# Side-chain changes in a minibinder for a PemK-like protein

The target is a PemK-like protein: MAGFVKGDVVVLPFPFTDLTASKKRPAIILSDIEGYDNIMLQITSKNVKDDYAIPLSQADFSSGSLHQDSNIRPNKIFTLDGDLILYKIGHISDSKLNECVEKVCSIIRNT

The starting minibinder is: GEEEIARLVEEALARFKRAIEREGGDPSMAEWVIKVMRKFIREGEVEKTLRFLEDMAEDEDLLFYMDPPSVRLLKELYEEVKRIFAAN

Predicted complex (target, then binder):
Amino acid sequence: MAGFVKGDVVVLPFPFTDLTASKKRPAIILSDIEGYDNIMLQITSKNVKDDYAIPLSQADFSSGSLHQDSNIRPNKIFTLDGDLILYKIGHISDSKLNECVEKVCSIIRNT
Amino acid sequence: GEEEIARLVEEALARFKRAIEREGGDPSMAEWVIKVMRKFIREGEVEKTLRFLEDMAEDEDLLFYMDPPSVRLLKELYEEVKRIFAAN
């Protein structure tokens, strides 16, 4: 296991192909259950038209940085083997992580 | 040949690491880049070093998230390695 923890913002290959040819994108770890795939949320700097996007800025990082204001996509949930994570950008605050978790739960509950 | 290219690429990686440290770039990104490049060299796939750097240096979406010193130094590494391949 790569030892990444929930709240980490990491770079990973997308769409998960050969490292020499794949695009690399940031994502946030929501779940770091040891021995299992990580549950992740997509991050994008592109315009997002839905009502789910959670703003992410440098102020939200407890360590490290992301050098552009971005959006966390709580409706774009995916899993990834931790061994495929390339490197860590930083870690978001507990309050921002909780905001992400609450939004995901709201979406799942349809509330 | 291939051995000379590999030696020159290793020297370029050492300069890149020092520059990242000196100029406040991202050490986690640098460590990962170096690890990948050295793996290709170790496995006798030295030509993949240039392709890997090209893919990274041209991934404008990824570069957009990165700190400016890291972006500049990564692109300088790519250009240096490109010159190594052209000359050998």

Every structure described here, and every gain, loss or neutral result, is computed rather than measured.

## Trial 1: methionine 29 to phenylalanine

Changing methionine 29 to phenylalanine, in the binder's second helix, is predicted to destabilize the complex. Met29 rests against the target's Tyr87, whereas the variant has no reliable pose. A rigid ring may be harder to accommodate than a flexible chain. The starting design remains the baseline.

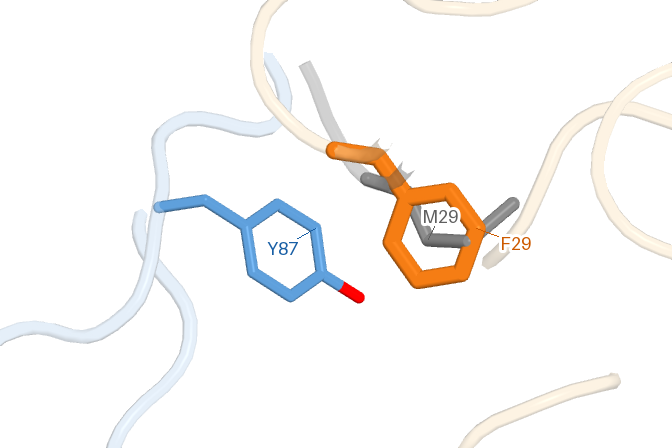
Methionine 29 to phenylalanine, with the old side chain in gray, the new one in orange and the target's Tyr87 in blue. The close-ups each come from a single predicted structure, whose polar contacts are dashed; the text goes by what most predictions agree on, which may be fewer bonds.

## Trial 2: aspartate 59 to arginine

With aspartate 59 changed to arginine in a binder loop, the modelled interaction gets weaker. Asp59 forms a salt bridge with the target's Arg25 and a hydrogen bond to the backbone of neighboring Lys24. The variant cannot be placed with confidence, plausibly because one positive charge would now face another. Asp59 stays.

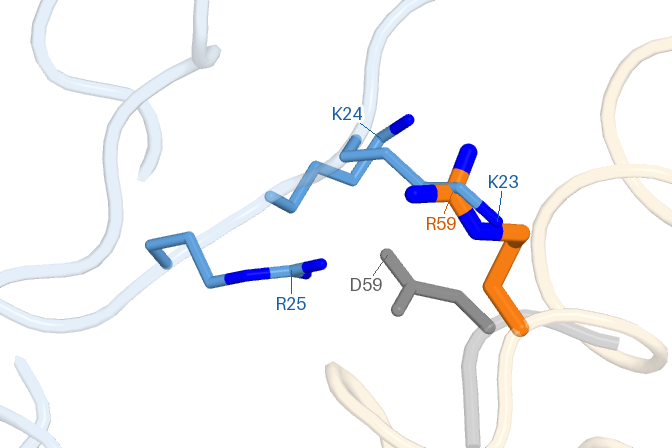
Aspartate 59 to arginine, overlaid on the earlier design's pose, with target residues Lys23, Lys24 and Arg25.

## Trial 3: aspartate 55 to asparagine

Aspartate 55 to asparagine, in the binder's third helix, is predicted to stabilize the complex. Asp55 only grazes the target's Thr20 and Ala21. Asn55 packs against both and hydrogen-bonds to target Lys24 and the backbone of Thr20 and Ser22. Unlike a carboxylate, an amide can donate hydrogen bonds, which probably suits this loop. Binder Trp32 and Val36 also gain contact with target Leu19, and binder Lys48 with Thr20. This variant becomes the baseline.

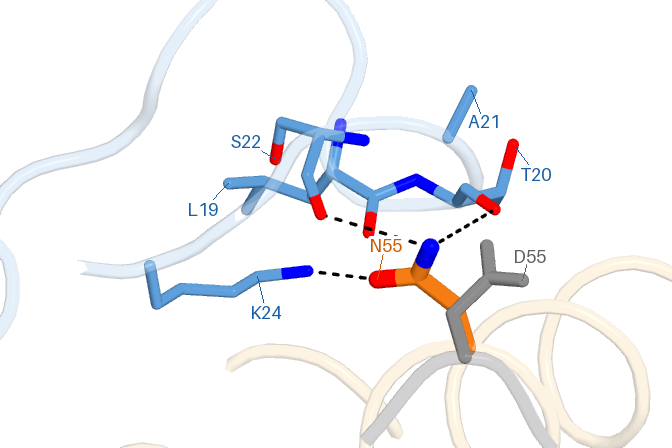
Aspartate 55 to asparagine, with target residues Leu19 through Ser22 and Lys24.

## Trial 4: phenylalanine 64 to asparagine

The predicted effect of phenylalanine 64 to asparagine, in the binder's fourth helix, is positive. Phe64 lies against the target's Ser45 and Gln68, while Asn64 merely brushes His67 and Gln68. Reduced packing does not explain an improvement, though a new hydrogen bond from binder Asn55 to the target's Ala21 backbone may contribute. Asn64 joins Asn55 in the baseline.

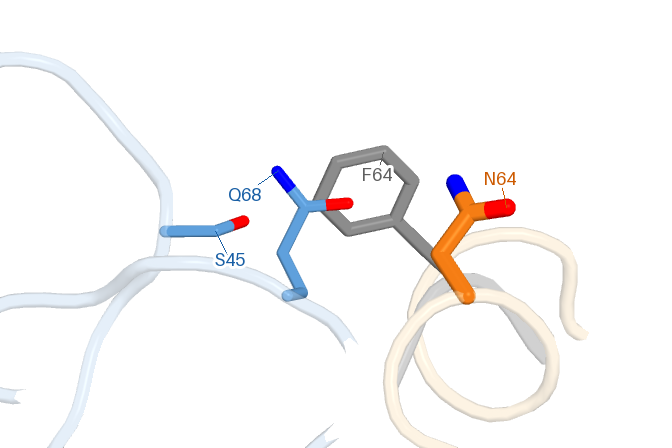
Phenylalanine 64 to asparagine, beside the target's Ser45 and Gln68.

## Trial 5: methionine 29 to phenylalanine

On the updated baseline, methionine 29 to phenylalanine is predicted to be tolerated, with essentially no effect. The ring takes over methionine's contact with the target's Tyr87, and binder Asp59 now touches target Lys23. The contrast with trial 1 suggests that a substitution's cost depends on the rest of the interface. The baseline keeps Met29.

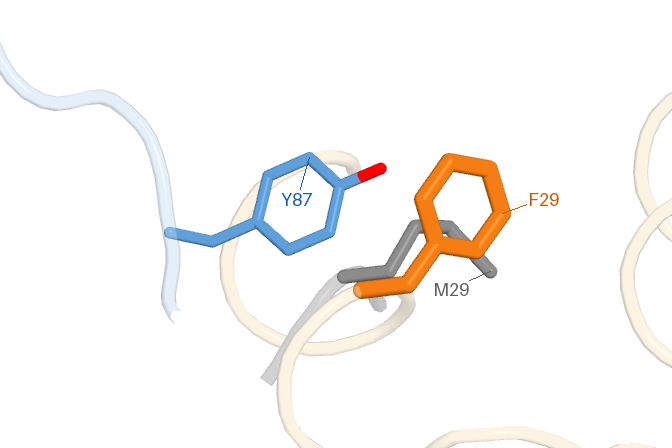
Methionine 29 to phenylalanine, next to the target's Tyr87.

## Trial 6: valine 36 to tyrosine

Changing valine 36 to tyrosine in the second helix is expected to give a weaker binder. Both side chains contact the target's Leu19, and binder Trp32 gains packing against target Lys24, so the contacts offer no clear cause. Tyrosine may simply be too bulky for a spot that compact valine fills. Val36 is retained.

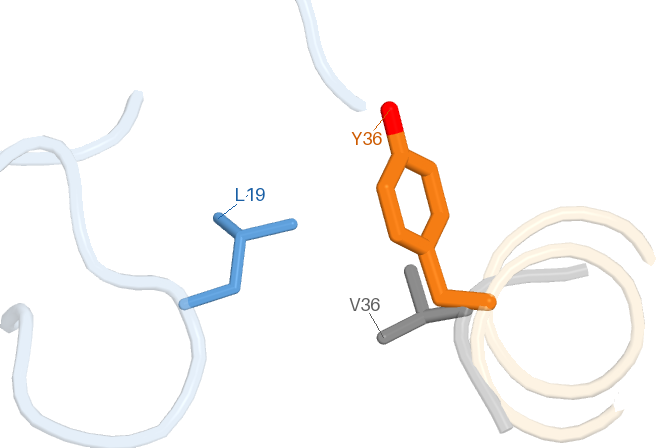
Valine 36 to tyrosine, with the target's Leu19.

## Trial 7: leucine 62 to lysine

Leucine 62 to lysine, in the binder's fourth helix, is predicted to be severely damaging. Leu62 leans on the target's Lys24, whose long hydrocarbon stem can serve as a nonpolar surface. No trustworthy pose emerges for the variant. A likely reason is that it trades hydrophobic packing for a positive charge beside the target's Lys24 and Arg25. The change is dropped.

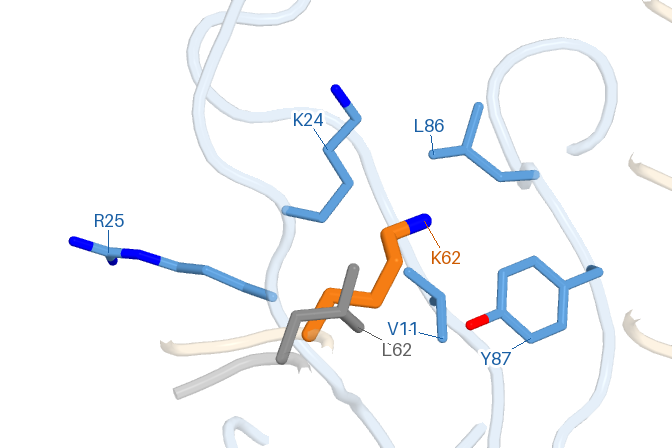
Leucine 62 to lysine, among target residues Val11, Lys24, Arg25, Leu86 and Tyr87.

## Trial 8: asparagine 55 to phenylalanine

When the binder's asparagine 55 changes to phenylalanine, the modelled interaction gets much weaker. The ring still meets the target's Thr20 and Ala21, but the hydrogen bonds to Lys24 and to the backbone of Ala21 and Ser22 disappear. Taken with the aspartate comparison, this suggests that the position depends on the amide's hydrogen bonding more than on contact alone. Asn55 stays.

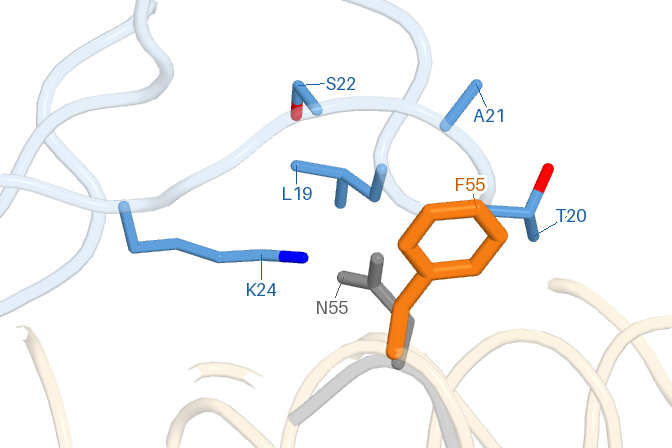
Asparagine 55 to phenylalanine, with target residues Leu19 through Ser22 and Lys24.

## Trial 9: methionine 29 to tyrosine

Methionine 29 to tyrosine in the binder has a negative predicted effect. Contact with the target's Tyr87 persists, and binder Leu62 and Met66 pick up target Val11 and Tyr87, respectively. However, binder Asn55 loses its hydrogen bond to the target's Ala21 backbone. These mixed shifts leave the cause unclear. Neither aromatic residue improves on Met29, which remains.

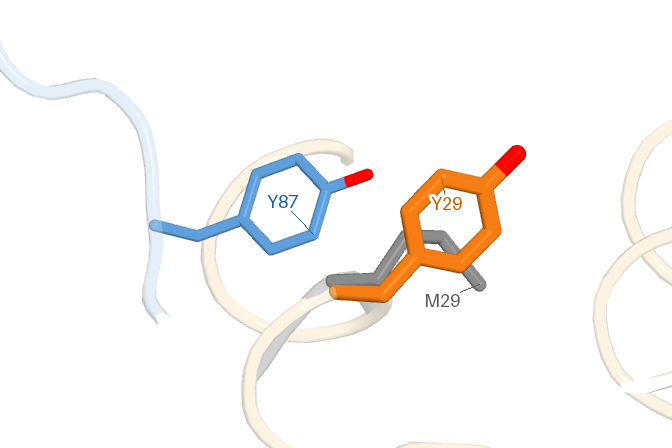
Methionine 29 to tyrosine, beside the target's Tyr87.

## Trial 10: aspartate 59 to glutamine

Changing the binder's aspartate 59 to glutamine is predicted to destabilize the complex. Gln59 keeps the hydrogen bond to the target's Lys24 backbone, adds another to the Ser22 backbone and touches Lys23, while binder Leu62 reaches target Val11. But a neutral amide cannot form the salt bridge with target Arg25, and the additions apparently fail to compensate. The baseline is unchanged.

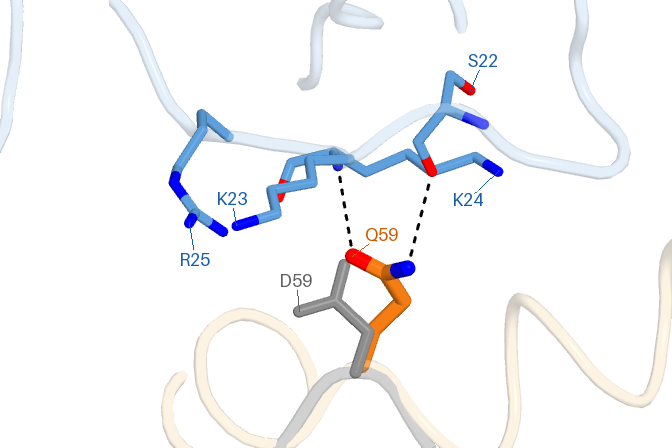
Aspartate 59 to glutamine, with target residues Ser22 through Arg25.

## Trial 11: methionine 56 to tyrosine

With methionine 56 changed to tyrosine in the third helix, the design is expected to be a much weaker binder. Tyr56 preserves methionine's packing against the target's Lys24 and adds a hydrogen bond to Tyr87. Binder Trp32 also gains contact with Lys24. Nothing in these contacts accounts for the drop, though fitting a large ring here might strain the interface. Met56 is kept.

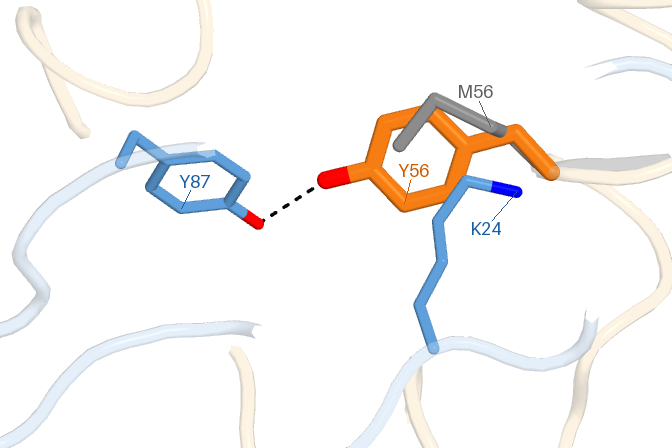
Methionine 56 to tyrosine, with the target's Lys24 and Tyr87.

## Trial 12: aspartate 59 to asparagine

Aspartate 59 to asparagine in the binder is predicted to be damaging. The hydrogen bond to the target's Lys24 backbone survives, but the salt bridge to Arg25 goes, and binder Asp61 also loses its packing and salt bridge there. Binder Trp32 and Leu62 gain contact with target Lys24 and Val11, respectively. Because asparagine closely matches aspartate in shape, the result points to charge as the important property. Asp59 again stays.

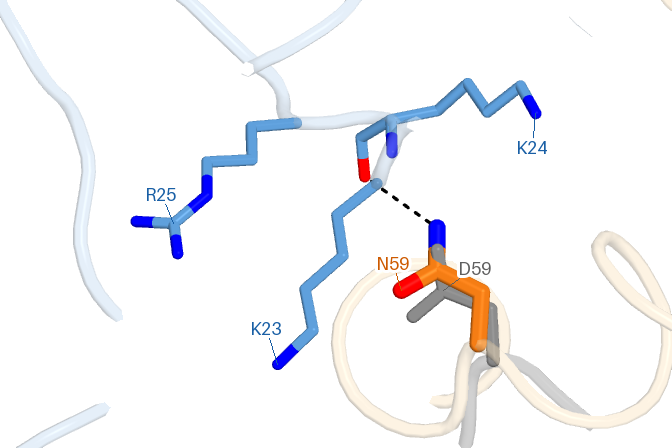
Aspartate 59 to asparagine, near the target's Lys23, Lys24 and Arg25.

## Trial 13: phenylalanine 40 to methionine

Phenylalanine 40 to methionine, in the binder's second helix, leaves the modelled interaction about the same. Phe40 sits against the target's Thr20, which Met40 scarcely reaches. That contact therefore seems to contribute little, and the baseline keeps Phe40.

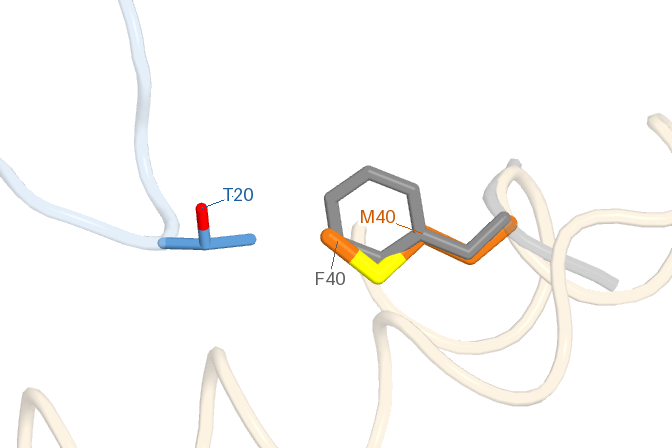
Phenylalanine 40 to methionine, next to the target's Thr20.

## Trial 14: phenylalanine 52 to tyrosine

Changing phenylalanine 52 to tyrosine, in the binder's third helix, is predicted to destabilize the complex greatly. Phe52 makes a hydrophobic contact with the target's Leu19, and the variant yields no dependable pose. Tyrosine adds only a hydroxyl group, so the site may lack either room or a hydrogen-bond partner for it. The change is not kept.

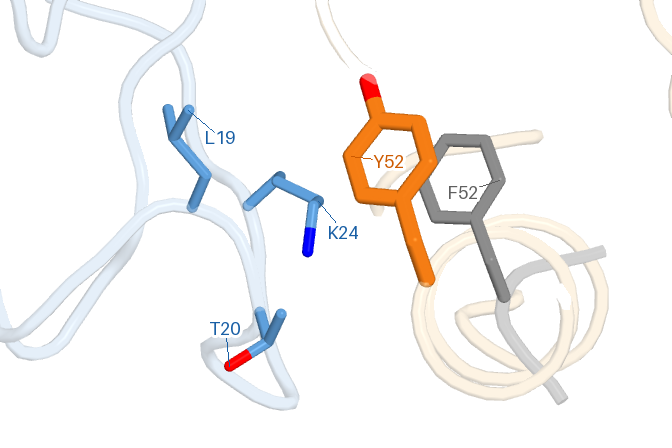
Phenylalanine 52 to tyrosine, with target residues Leu19, Thr20 and Lys24.

## Trial 15: aspartate 26 to asparagine

Aspartate 26 to asparagine, in the loop before the binder's second helix, is predicted to be highly advantageous. Asp26 makes only glancing contact with the target's Tyr87 and Lys88. Asn26 hydrogen-bonds to the Lys88 backbone, and binder Ser28 gains both packing and a backbone hydrogen bond there, although binder Asn55 loses its bond to target Ala21.

An acid near a lysine might look attractive, but the useful partner here appears to be the backbone, which a neutral amide can engage as donor or acceptor. Asn26 enters the baseline.

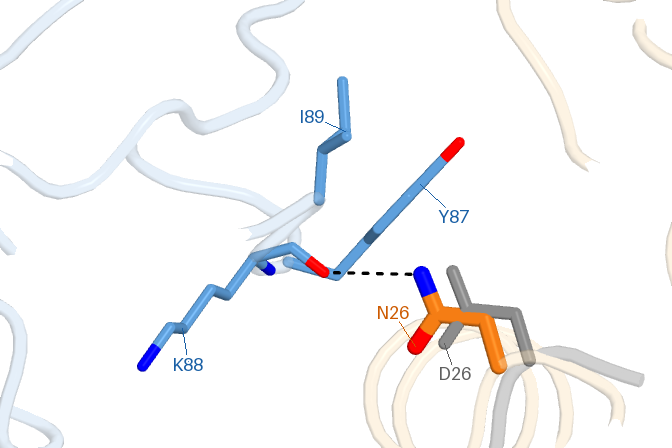
Aspartate 26 to asparagine, with the target's Tyr87, Lys88 and Ile89.

## Trial 16: tryptophan 32 to glycine

With tryptophan 32 changed to glycine in the binder's second helix, the modelled interaction gets stronger. Trp32 contacts the target's Leu19, Leu86 and Tyr87, whereas Gly32 only skims Leu86. Binder Asp61 gains a salt bridge with target Lys46, and binder Leu62 meets target Val11. Meanwhile, binder Asn55, Asp61 and Pro68 lose packing against target Ala21, Arg25 and His67, respectively.

Glycine gives up contact area and usually makes a helix less stable, so the gain is hard to explain locally. Removing the large ring may let the binder settle differently against the target. The change is carried forward.

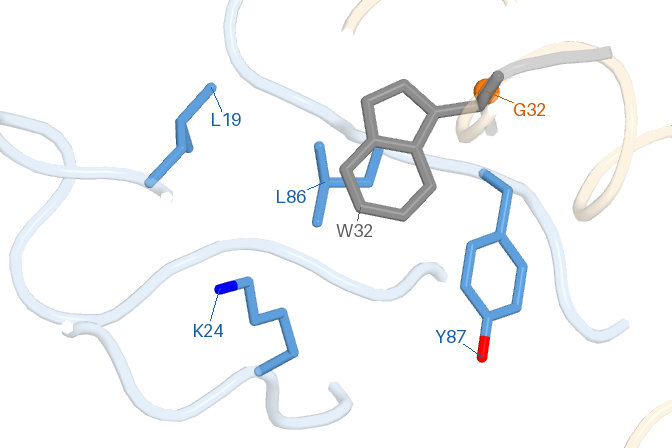
Tryptophan 32 to glycine, among target residues Leu19, Lys24, Leu86 and Tyr87.

## The resulting design

The best design in the series combines aspartate 26 to asparagine, tryptophan 32 to glycine, aspartate 55 to asparagine and phenylalanine 64 to asparagine. It is expected to be a much stronger binder than the starting design, and its interface is predicted with confidence.

Its sequence is: GEEEIARLVEEALARFKRAIEREGGNPSMAEGVIKVMRKFIREGEVEKTLRFLENMAEDEDLLNYMDPPSVRLLKELYEEVKRIFAAN

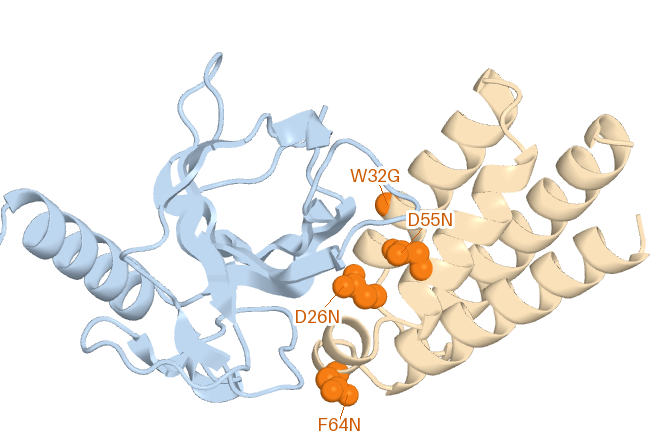
The whole final complex, with the target in pale blue, the binder in pale orange and side chains that differ from the start as orange spheres.

## What this target wants from a binder

The predictions favor small amides facing the target's backbone. Binder Asn55 engages the loop around Thr20 and Ser22, and Asn26 engages the strand at Lys88. Both outperform aspartate. Opposite the target's Arg25, the preference reverses: binder Asp59 does better than asparagine, glutamine or arginine, and Asp61 adds salt bridges to target Arg25 and Lys46.

Around these polar contacts, the models favor nonpolar side chains of the right size: binder Val36 and Phe52 on target Leu19, Met56 and Leu62 on target Lys24, and Met29 on target Tyr87. Binder Tyr65 also packs against the target's Pro26, Ser45, Leu66 and Gln68 and hydrogen-bonds to its backbone, though no trial tests an alternative.

The predictions argue against tyrosine at binder positions 29, 36, 52 and 56, phenylalanine at 55, and positive charge at 59 or 62. At positions 32 and 64, they prefer glycine and asparagine to the original aromatic rings, even though the smaller residues touch less of the target.